# Mutational analysis of a nanobody interface

The target was the dinitrogenase iron-molybdenum cofactor biosynthesis domain-containing protein of Methylotuvimicrobium alcaliphilum.

Target sequence: MTMKIAVASQNRKEVTGHTGRCRKFWIYRVEHESVTGKEILELTKEQSFHETSRLEPTPLDDINVLICGGIGDGLARRLAEKNIKVLVTKMIEPDLAIEAFLKGTLKTEPIEHHEHKH

Starting nanobody, numbered sequentially along the chain: QVQLVEYGGGSVQAGGYLRLSCVASGSISDIYYMGWYRQAPGKERELVASIYFDIITLYADSVKGRFTISRDNAKNTVYLQMNSLKPEDTAVYYCAARGLNGDGIIYWGQGTQVTVSS

A model of the two together, with the target as the first chain:
Amino acid sequence: MTMKIAVASQNRKEVTGHTGRCRKFWIYRVEHESVTGKEILELTKEQSFHETSRLEPTPLDDINVLICGGIGDGLARRLAEKNIKVLVTKMIEPDLAIEAFLKGTLKTEPIEHHEHKH
Amino acid sequence: QVQLVEYGGGSVQAGGYLRLSCVASGSISDIYYMGWYRQAPGKERELVASIYFDIITLYADSVKGRFTISRDNAKNTVYLQMNSLKPEDTAVYYCAARGLNGDGIIYWGQGTQVTVSS
């Protein structure tokens, strides 16, 4: 089984701090504790989490882990219902965040209530 | 400081089964990864199966379809169900664990012998 890890990265260079509006995600494939693939996934505006309901399928539904710089509580619950583990980090570079995750050195932050929706 | 103790090793005929368990104790609050490794005489230690966050399982190709890893977070215990055992599965089996937010240290158990006779 291959593990898929998404990193929210709107500018393709840095981990994005607001996942709900993010449309670009690095998708890392992990086999045998190492990265075996990396590709960019770009959502259309209509496919973004901001524009979709929790019941709608998304291109990200098959990932196992999402790493981001920030996420709202409502979206975090939506992803948890799909068995997607969310990790919030202050790390800047996506490749380094993945490396740190695999090595057990990734520093994570609590999911905080920055904004109440619903 | 995590201590791991393996149980369930022994001798079995080819085609048989064994269930290994590994109990973690100590400072275990951030363990996100547990895995089973094995080492046969004269060979390097190799990954057999791993589990992330009690839901994401990965297997070596040599054991897929025969071995199943699972985790009981309430008991901080990881299991390896080994079915359809072959003489090639003979090895010392080691439990490993790694914490998130850590310094990258892998904790190892002492190992348990599994012997599969023709």

All structures and binding outcomes described here were computed rather than measured.

## The binding loops

The first design carried M34->N + G99->N. Binder M34, in CDR1, had no stable contact with the target, and G99, in CDR3, only grazed target G104. The predicted effect on binding was favorable, and this became the working design, the base for subsequent mutations. Neither asparagine added a contact. Elsewhere, binder L47 settled against target H32, while binder R98 lost its contacts with target L102 and G104. These shifts did not explain the gain, and neither mutation could be credited alone.

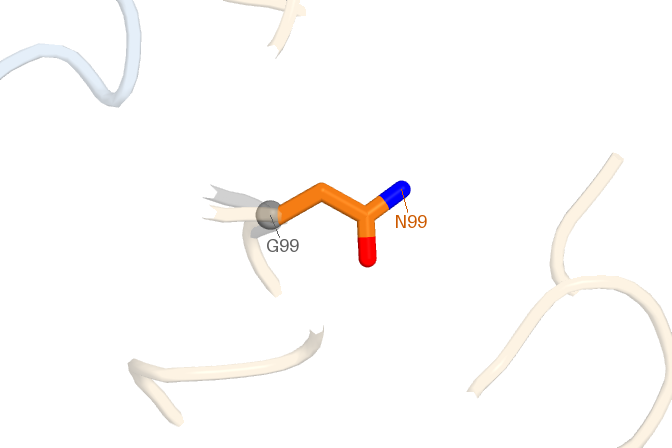
G99->N, with the old residue in gray and the new in orange; target residues, blue in the close-ups, are too distant to appear here. These views use one predicted model apiece and draw its polar contacts as dashes; only those that persist from model to model count as bonds in the text.

In I56->L + G102->R, the original CDR2 isoleucine rested on target M3 and N64, while the CDR3 glycine hydrogen-bonded through its backbone to target G104 and K107. Compared with the working design, the predicted outcome was a large loss, and the pair was dropped. No reliable bound structure emerged, so crowding by arginine at a close backbone pairing remained only a possible cause.

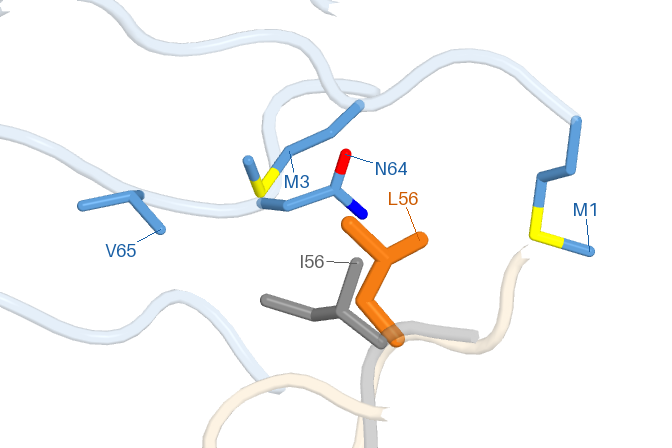
I56->L, shown with target M1, M3, N64 and V65.

The next design combined Y32->W + F53->P + T57->I + D103->E. Binder Y32, in CDR1, lay against target F101 and G104 and hydrogen-bonded to their backbone, while F53, in CDR2, covered target K85, L87 and F101. Binder T57 merely brushed target M1, as binder D103 did target G104 and T105. The modelled interface was far worse than that of the working design. Tryptophan kept the packing but not the hydrogen bonds, proline made no lasting contact, and the other two positions stayed peripheral. Binder I55 reached target K85, but binder N101 lost its backbone bond to target L106. Removing the tyrosine hydroxyl or the phenyl ring could each have contributed.

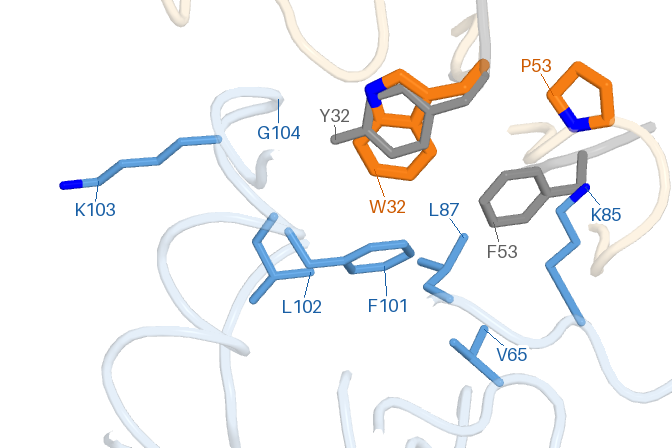
Y32->W + F53->P, with target residues including K85, L87, F101 and G104.

Y32->H + Y33->E altered two CDR1 tyrosines, the first bonded to the backbone of target F101 and G104 and the second bonded to and resting on target E33. In the working design, the pair seemed strongly unfavorable to predicted binding. Histidine had no stable contact, and the new glutamate lay close to target E33. Binder L100 gained packing with target L87, while binder R98 lost its bond to target K103. Charge repulsion and the shorter reach of histidine were both plausible causes.

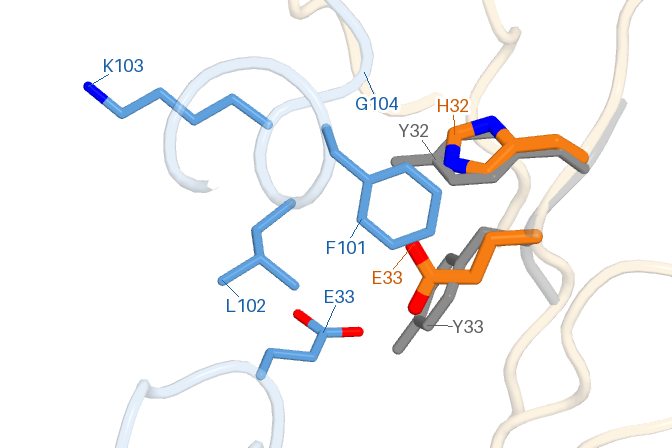
Y32->H + Y33->E, shown with target E33 and F101 through G104.

G102->T changed only the CDR3 glycine whose backbone bonded to target G104 and K107. Predicted binding was lower, so glycine stayed. Threonine kept the backbone pairing with target G104 and added a further bond there, but the bond to target K107 disappeared. New packing of binder F53 on target V65 and binder L100 on target L87 did not compensate. A side chain here may hinder the conformation that lets the loop follow the target backbone.

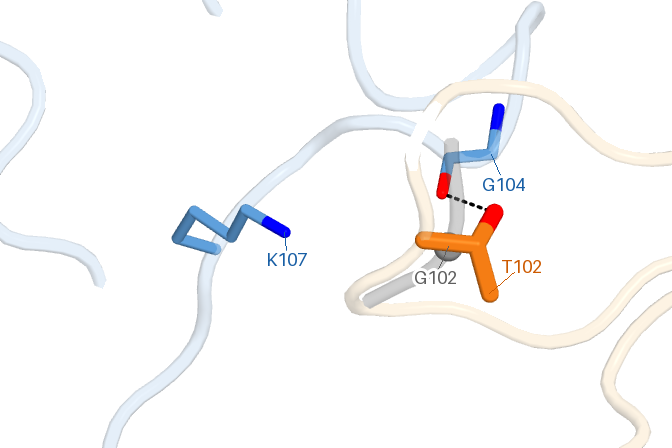
G102->T, shown with target G104 and K107.

## CDR2 and the target's N-terminal region

L58->Y replaced a CDR2 leucine that lay across target M1, T2 and M3. Its computed effect on binding was detrimental. Tyrosine instead packed against and hydrogen-bonded to target H32. Binder Y37 lost its bond to target E33, binder F53 left target L87, and the contacts of binder Y32 and R98 rearranged around target L102 through G104. Leucine probably fitted the largely nonpolar N-terminal patch better than a long aromatic side chain did.

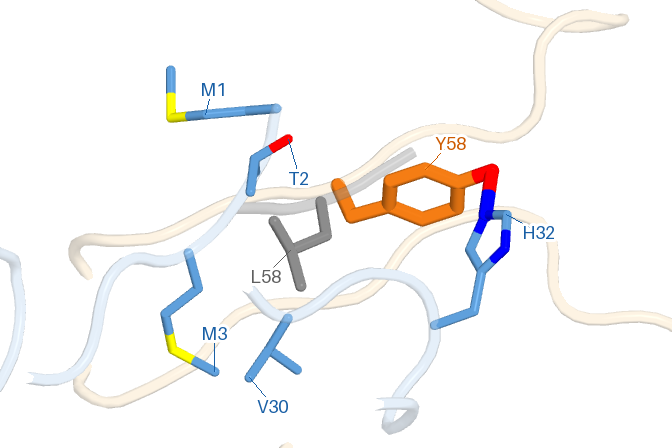
L58->Y, shown with target M1, T2, M3, V30 and H32.

F53->R exchanged the CDR2 ring that covered target K85, L87 and F101. Relative to the working design, the predicted result was a large loss. The nanobody could no longer be placed with confidence, so no new contacts could be assigned. A surface formed by leucine, phenylalanine and the hydrocarbon stem of lysine would presumably offer little compensation for stripping water from a charged arginine.

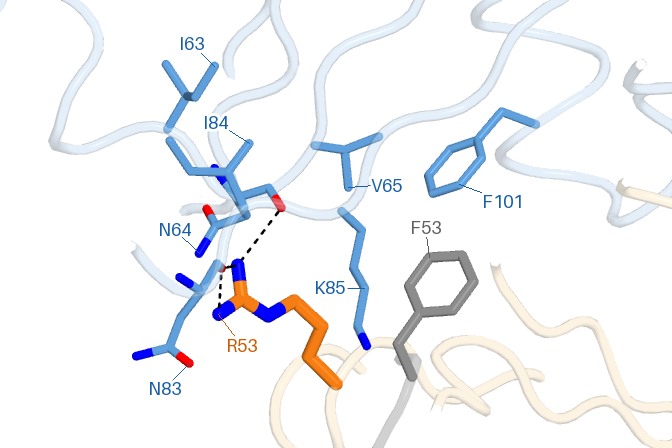
F53->R, with target residues including V65, N83, K85 and F101.

Y52->R + I55->L + I56->Q + L58->Y changed much of CDR2. Binder Y52 had packed against target M3 and F101, I56 against target M3 and N64, and L58 against target M1 through M3, while I55 skimmed target N83. The interface was predicted to be far poorer than that of the working design, and no dependable pose was found. Three of the replaced residues shared target M3, so a disrupted hydrophobic cluster was a reasonable inference, although no single mutation could be blamed.

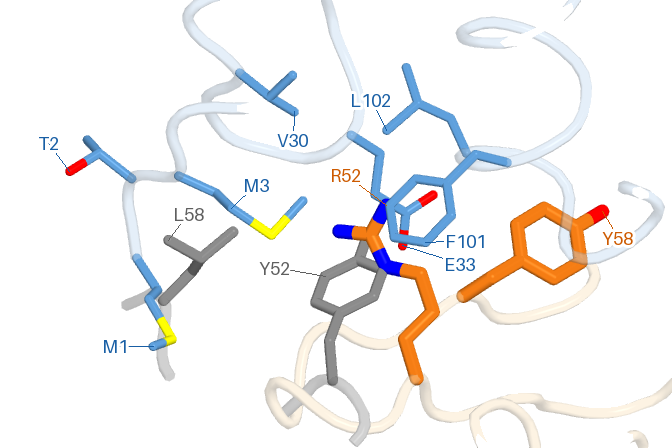
Y52->R + L58->Y, with target residues including M1, M3, E33 and F101.

## The loop margins

I105->T concerned a CDR3 isoleucine with no persistent target contact. Placed in the working design, it appeared favorable to predicted binding and was carried forward. Threonine made no steady contact either, so the contacts left the improvement unexplained.

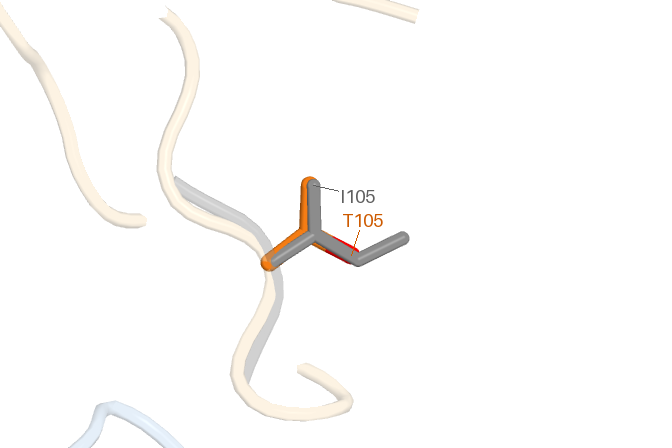
I105->T, with no target residue near enough to be drawn.

In I28->T + D30->N + D54->G + I55->T, spanning CDR1 and CDR2, only binder I55 had been in stable contact, by then resting against target N83. Computed binding was higher, and all four mutations entered the working design. None of the new residues engaged the target consistently. Reduced negative charge or altered loop flexibility might have mattered, but the contacts gave no explanation and the mutations were not separated.

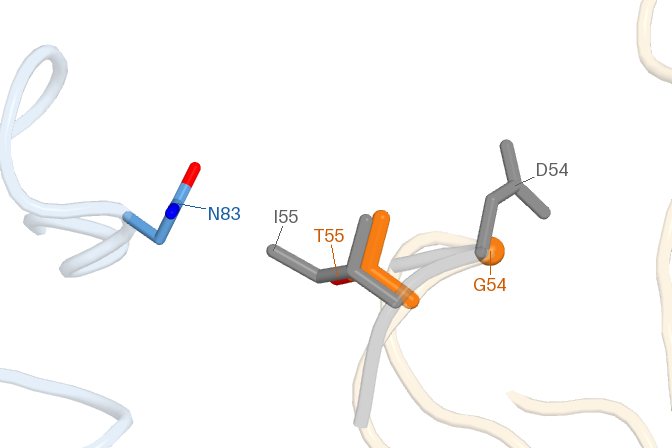
D54->G + I55->T, shown with target N83.

## Contacts with the target's loops

Y59->A + L100->P replaced a CDR2 tyrosine whose backbone bonded to target H32 and a CDR3 leucine that leaned on target T108. The modelled effect was strongly detrimental. Alanine only grazed target M1 and H32, and proline packed against target T105. Binder S50 gained a bond to target E33, but binder Y37 lost its own, binder Y32 lost its bond to target G104, and binder L47 left target H32. Such scattered changes suggested a shifted binding pose, possibly because proline constrained CDR3.

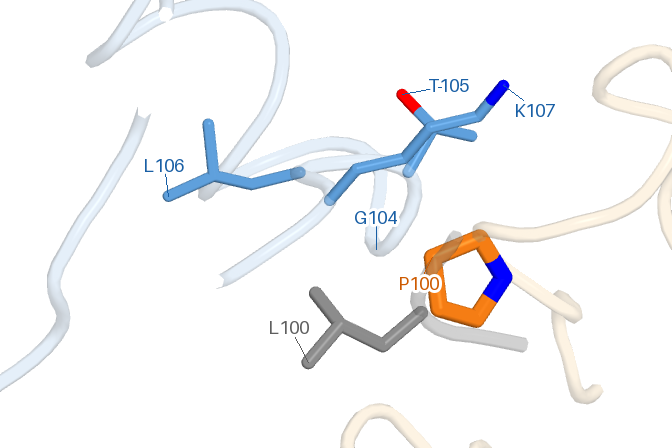
L100->P beside target G104 through K107, with the old binder superimposed on the new pose.

Y32->F + Y33->E + I56->L + L58->V followed. Binder Y32 bonded to the backbone of target F101 and G104, Y33 now only brushed target E33, and I56 and L58 shared target M3. Against the working design, the computed outcome was a large loss. Phenylalanine retained the packing but lacked the hydroxyl for hydrogen bonding, and glutamate again approached the like charge of target E33. The new leucine preserved the contacts of isoleucine, whereas the shorter valine scarcely reached target M1 and H32. Binder L47, Y52 and F53 each lost some packing, although binder R98 regained its bond to target L102. Several of these defects may have acted together.

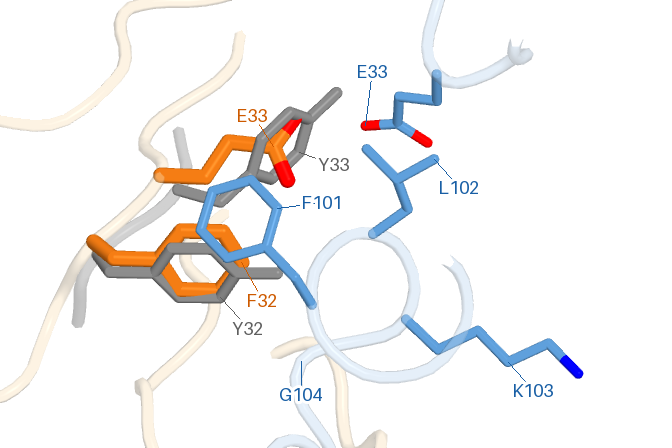
Y32->F + Y33->E, shown with target E33 and F101 through G104.

G104->D changed a binder CDR3 glycine in glancing contact with target K103 and T105. The modelled interface was about equal to that of the working design, and the mutation was not kept. Aspartate packed against target K103 without a salt bridge, perhaps explaining why the opposite charges brought no clear benefit.

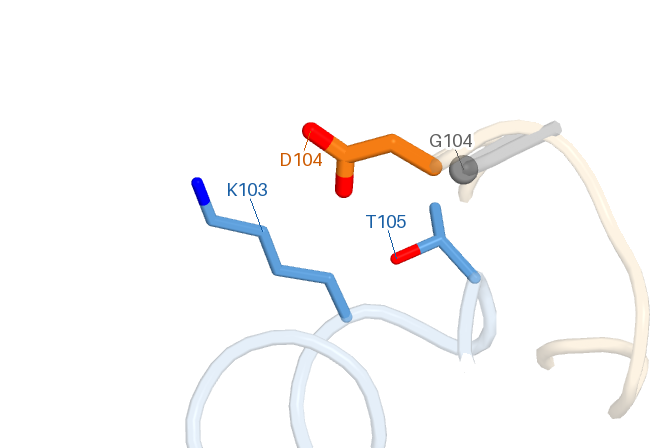
Binder G104->D, shown with target K103 and T105.

N99->H revisited the CDR3 asparagine that lightly touched target G104. It seemed inconsequential for predicted binding, and asparagine remained. Histidine made the same marginal contact, suggesting that little depended on this side chain. Binder L100 lost its packing against target T108 without evident net cost.

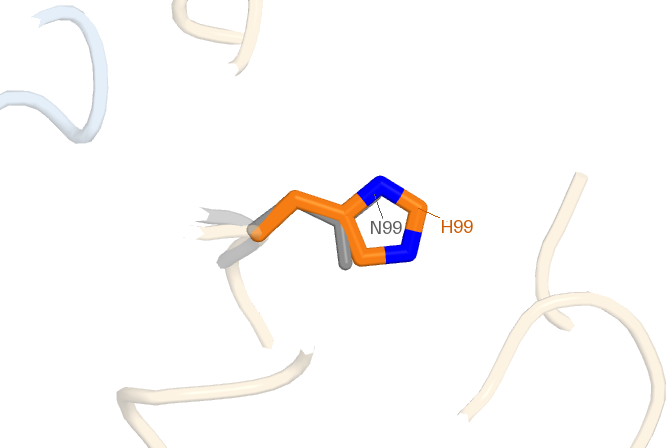
N99->H, with no target residue within drawing distance.

R98->E reversed the charge of a CDR3 arginine that lay against target K103 and hydrogen-bonded to its backbone. Predicted binding was far lower, and no trustworthy complex was obtained. Arginine can donate a hydrogen bond to a backbone carbonyl and glutamate cannot, which may account for much of the difference.

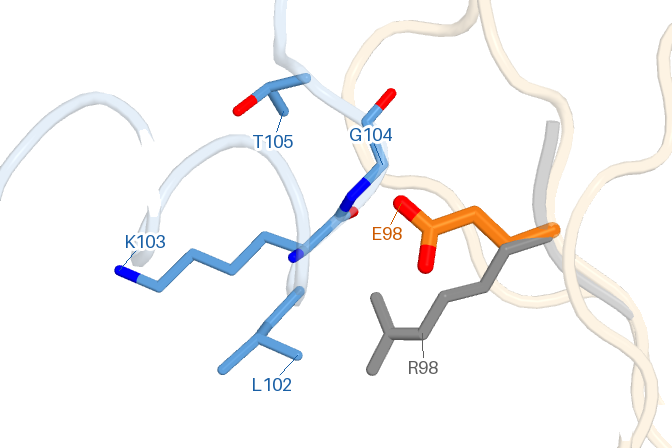
R98->E beside target L102 through T105, with the variant superimposed on the earlier design's pose.

## The end of CDR2 and its CDR3 counterparts

T57->V + N99->E changed two binder residues that skimmed target M1 and G104, respectively. The predicted effect on binding was neutral, and the working design was retained. Valine had no stable contact, glutamate stayed marginal, and binder G102 lost its bond to target K107. Both positions appeared tolerant, and the loss of that bond was probably not sufficient to explain the earlier cost of G102->T.

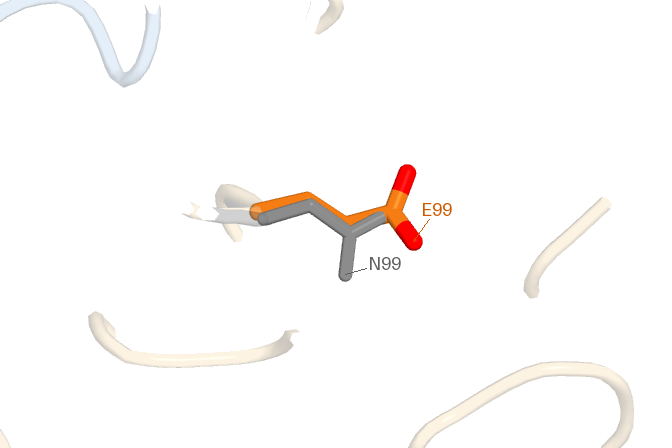
N99->E, with no target residue close enough to show.

Y59->S removed the ring from the CDR2 residue whose backbone bonded to target H32. Compared with the working design, the predicted outcome was essentially unchanged, and serine was not adopted. It only brushed target H32, implying that neither ring nor bond was essential. This pointed toward proline as the costlier part of Y59->A + L100->P, without proving it.

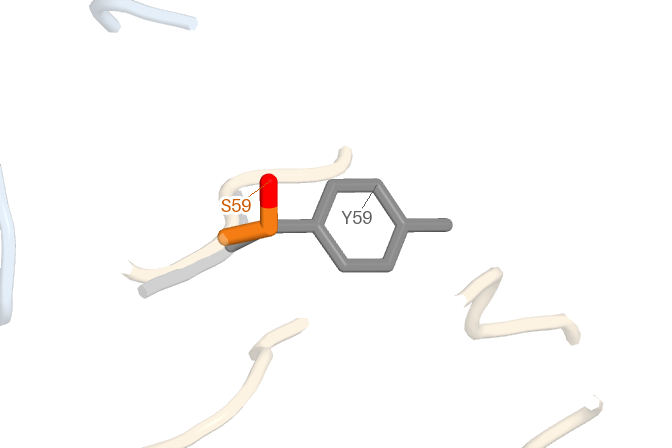
Y59->S, with no target residue near enough to appear.

T28->I + L58->F + N99->H + T105->I restored two starting isoleucines at binder positions without stable contacts. It also replaced binder L58, which lay on target M1 through M3, and N99, which grazed target G104. The interface was predicted to be worse than that of the working design. Phenylalanine and histidine kept their predecessors' contacts, and the isoleucines gained none. Binder N101 gained packing with target K107, while binder L47 left target E33. Undoing the favorable I105->T or adding bulk at position 58 could have been responsible, whereas N99->H alone had been neutral.

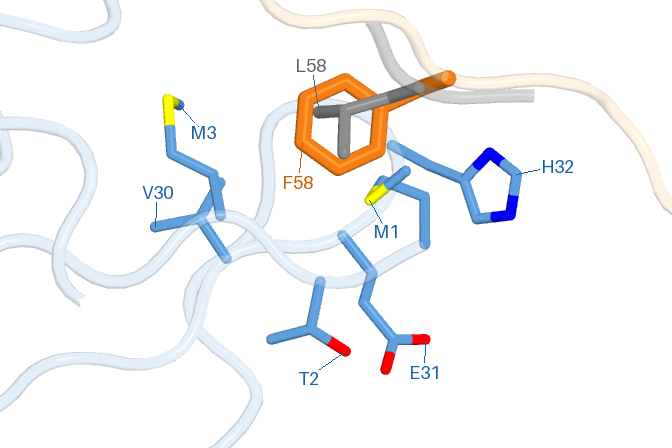
L58->F, shown with target M1 through M3 and V30 through H32.

In I56->Y + Y59->P + G102->D + G104->A, binder I56 had rested on target M3 and N64, and binder G104 had skimmed target K103 and T105. The backbone of binder Y59 had bonded to target H32, and that of binder G102 to target G104 and K107. The combination seemed strongly unfavorable to computed binding and yielded no reliable pose. Bulk at position 56, a rigid proline and the loss of glycine at 102 were all possible causes.

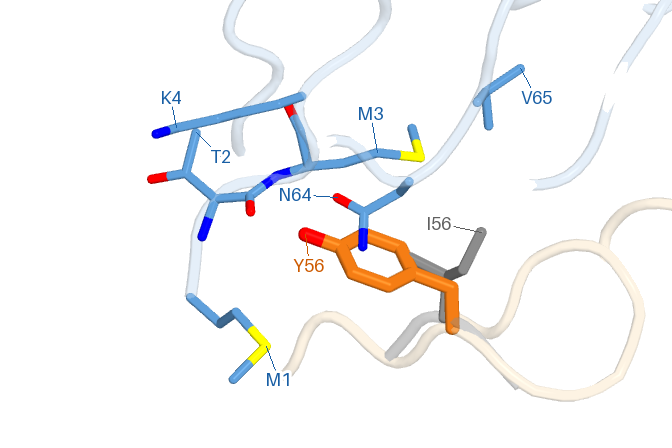
I56->Y near target residues including M3, N64 and V65, with the variant superimposed on the earlier design's pose.

## The interface as a whole

The best design carried I28->T + D30->N + M34->N + D54->G + I55->T + G99->N + I105->T. It was predicted to bind far better than the starting nanobody, and its interface was modelled with confidence.

Final sequence: QVQLVEYGGGSVQAGGYLRLSCVASGSTSNIYYNGWYRQAPGKERELVASIYFGTITLYADSVKGRFTISRDNAKNTVYLQMNSLKPEDTAVYYCAARNLNGDGTIYWGQGTQVTVSS

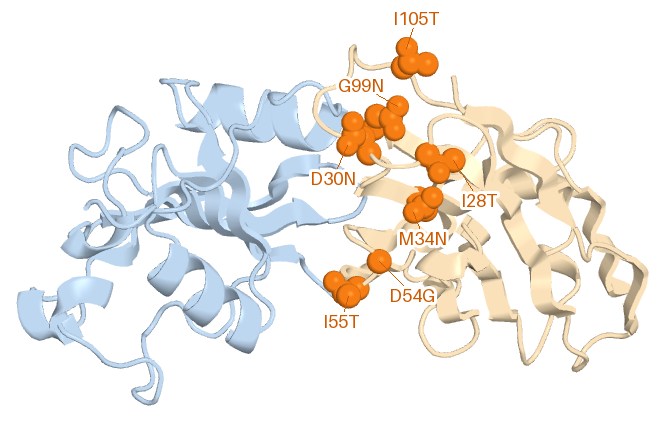
The final complex, with the target in pale blue, the binder in pale orange and side chains that differ from the start as orange spheres.

All retained mutations lay outside the main contacts, so the predictions favored preserving the center of the interface while varying its surroundings, where polar residues and glycine accompanied the gains. In CDR2, they favored aromatic Y52 and F53 and aliphatic I56 and L58 over the nonpolar surface around target M3, L87 and F101. Along target F101 through T108, they favored hydrogen bonds to the backbone, supplied by the side chains of binder Y32 and R98 and by the closely paired N101 and G102, with L100 packed alongside. Framework Y37 and L47 completed the interface at target H32 and E33, although these two binder residues, like N101, were never varied.

Single mutations argued against arginine at binder position 53, tyrosine at 58, glutamate at 98 and threonine at 102. Less directly, combined mutations suggested that the predictions also favored keeping the hydroxyl of binder Y32, avoiding proline at 53 and 100, and placing no acidic side chain opposite target E33.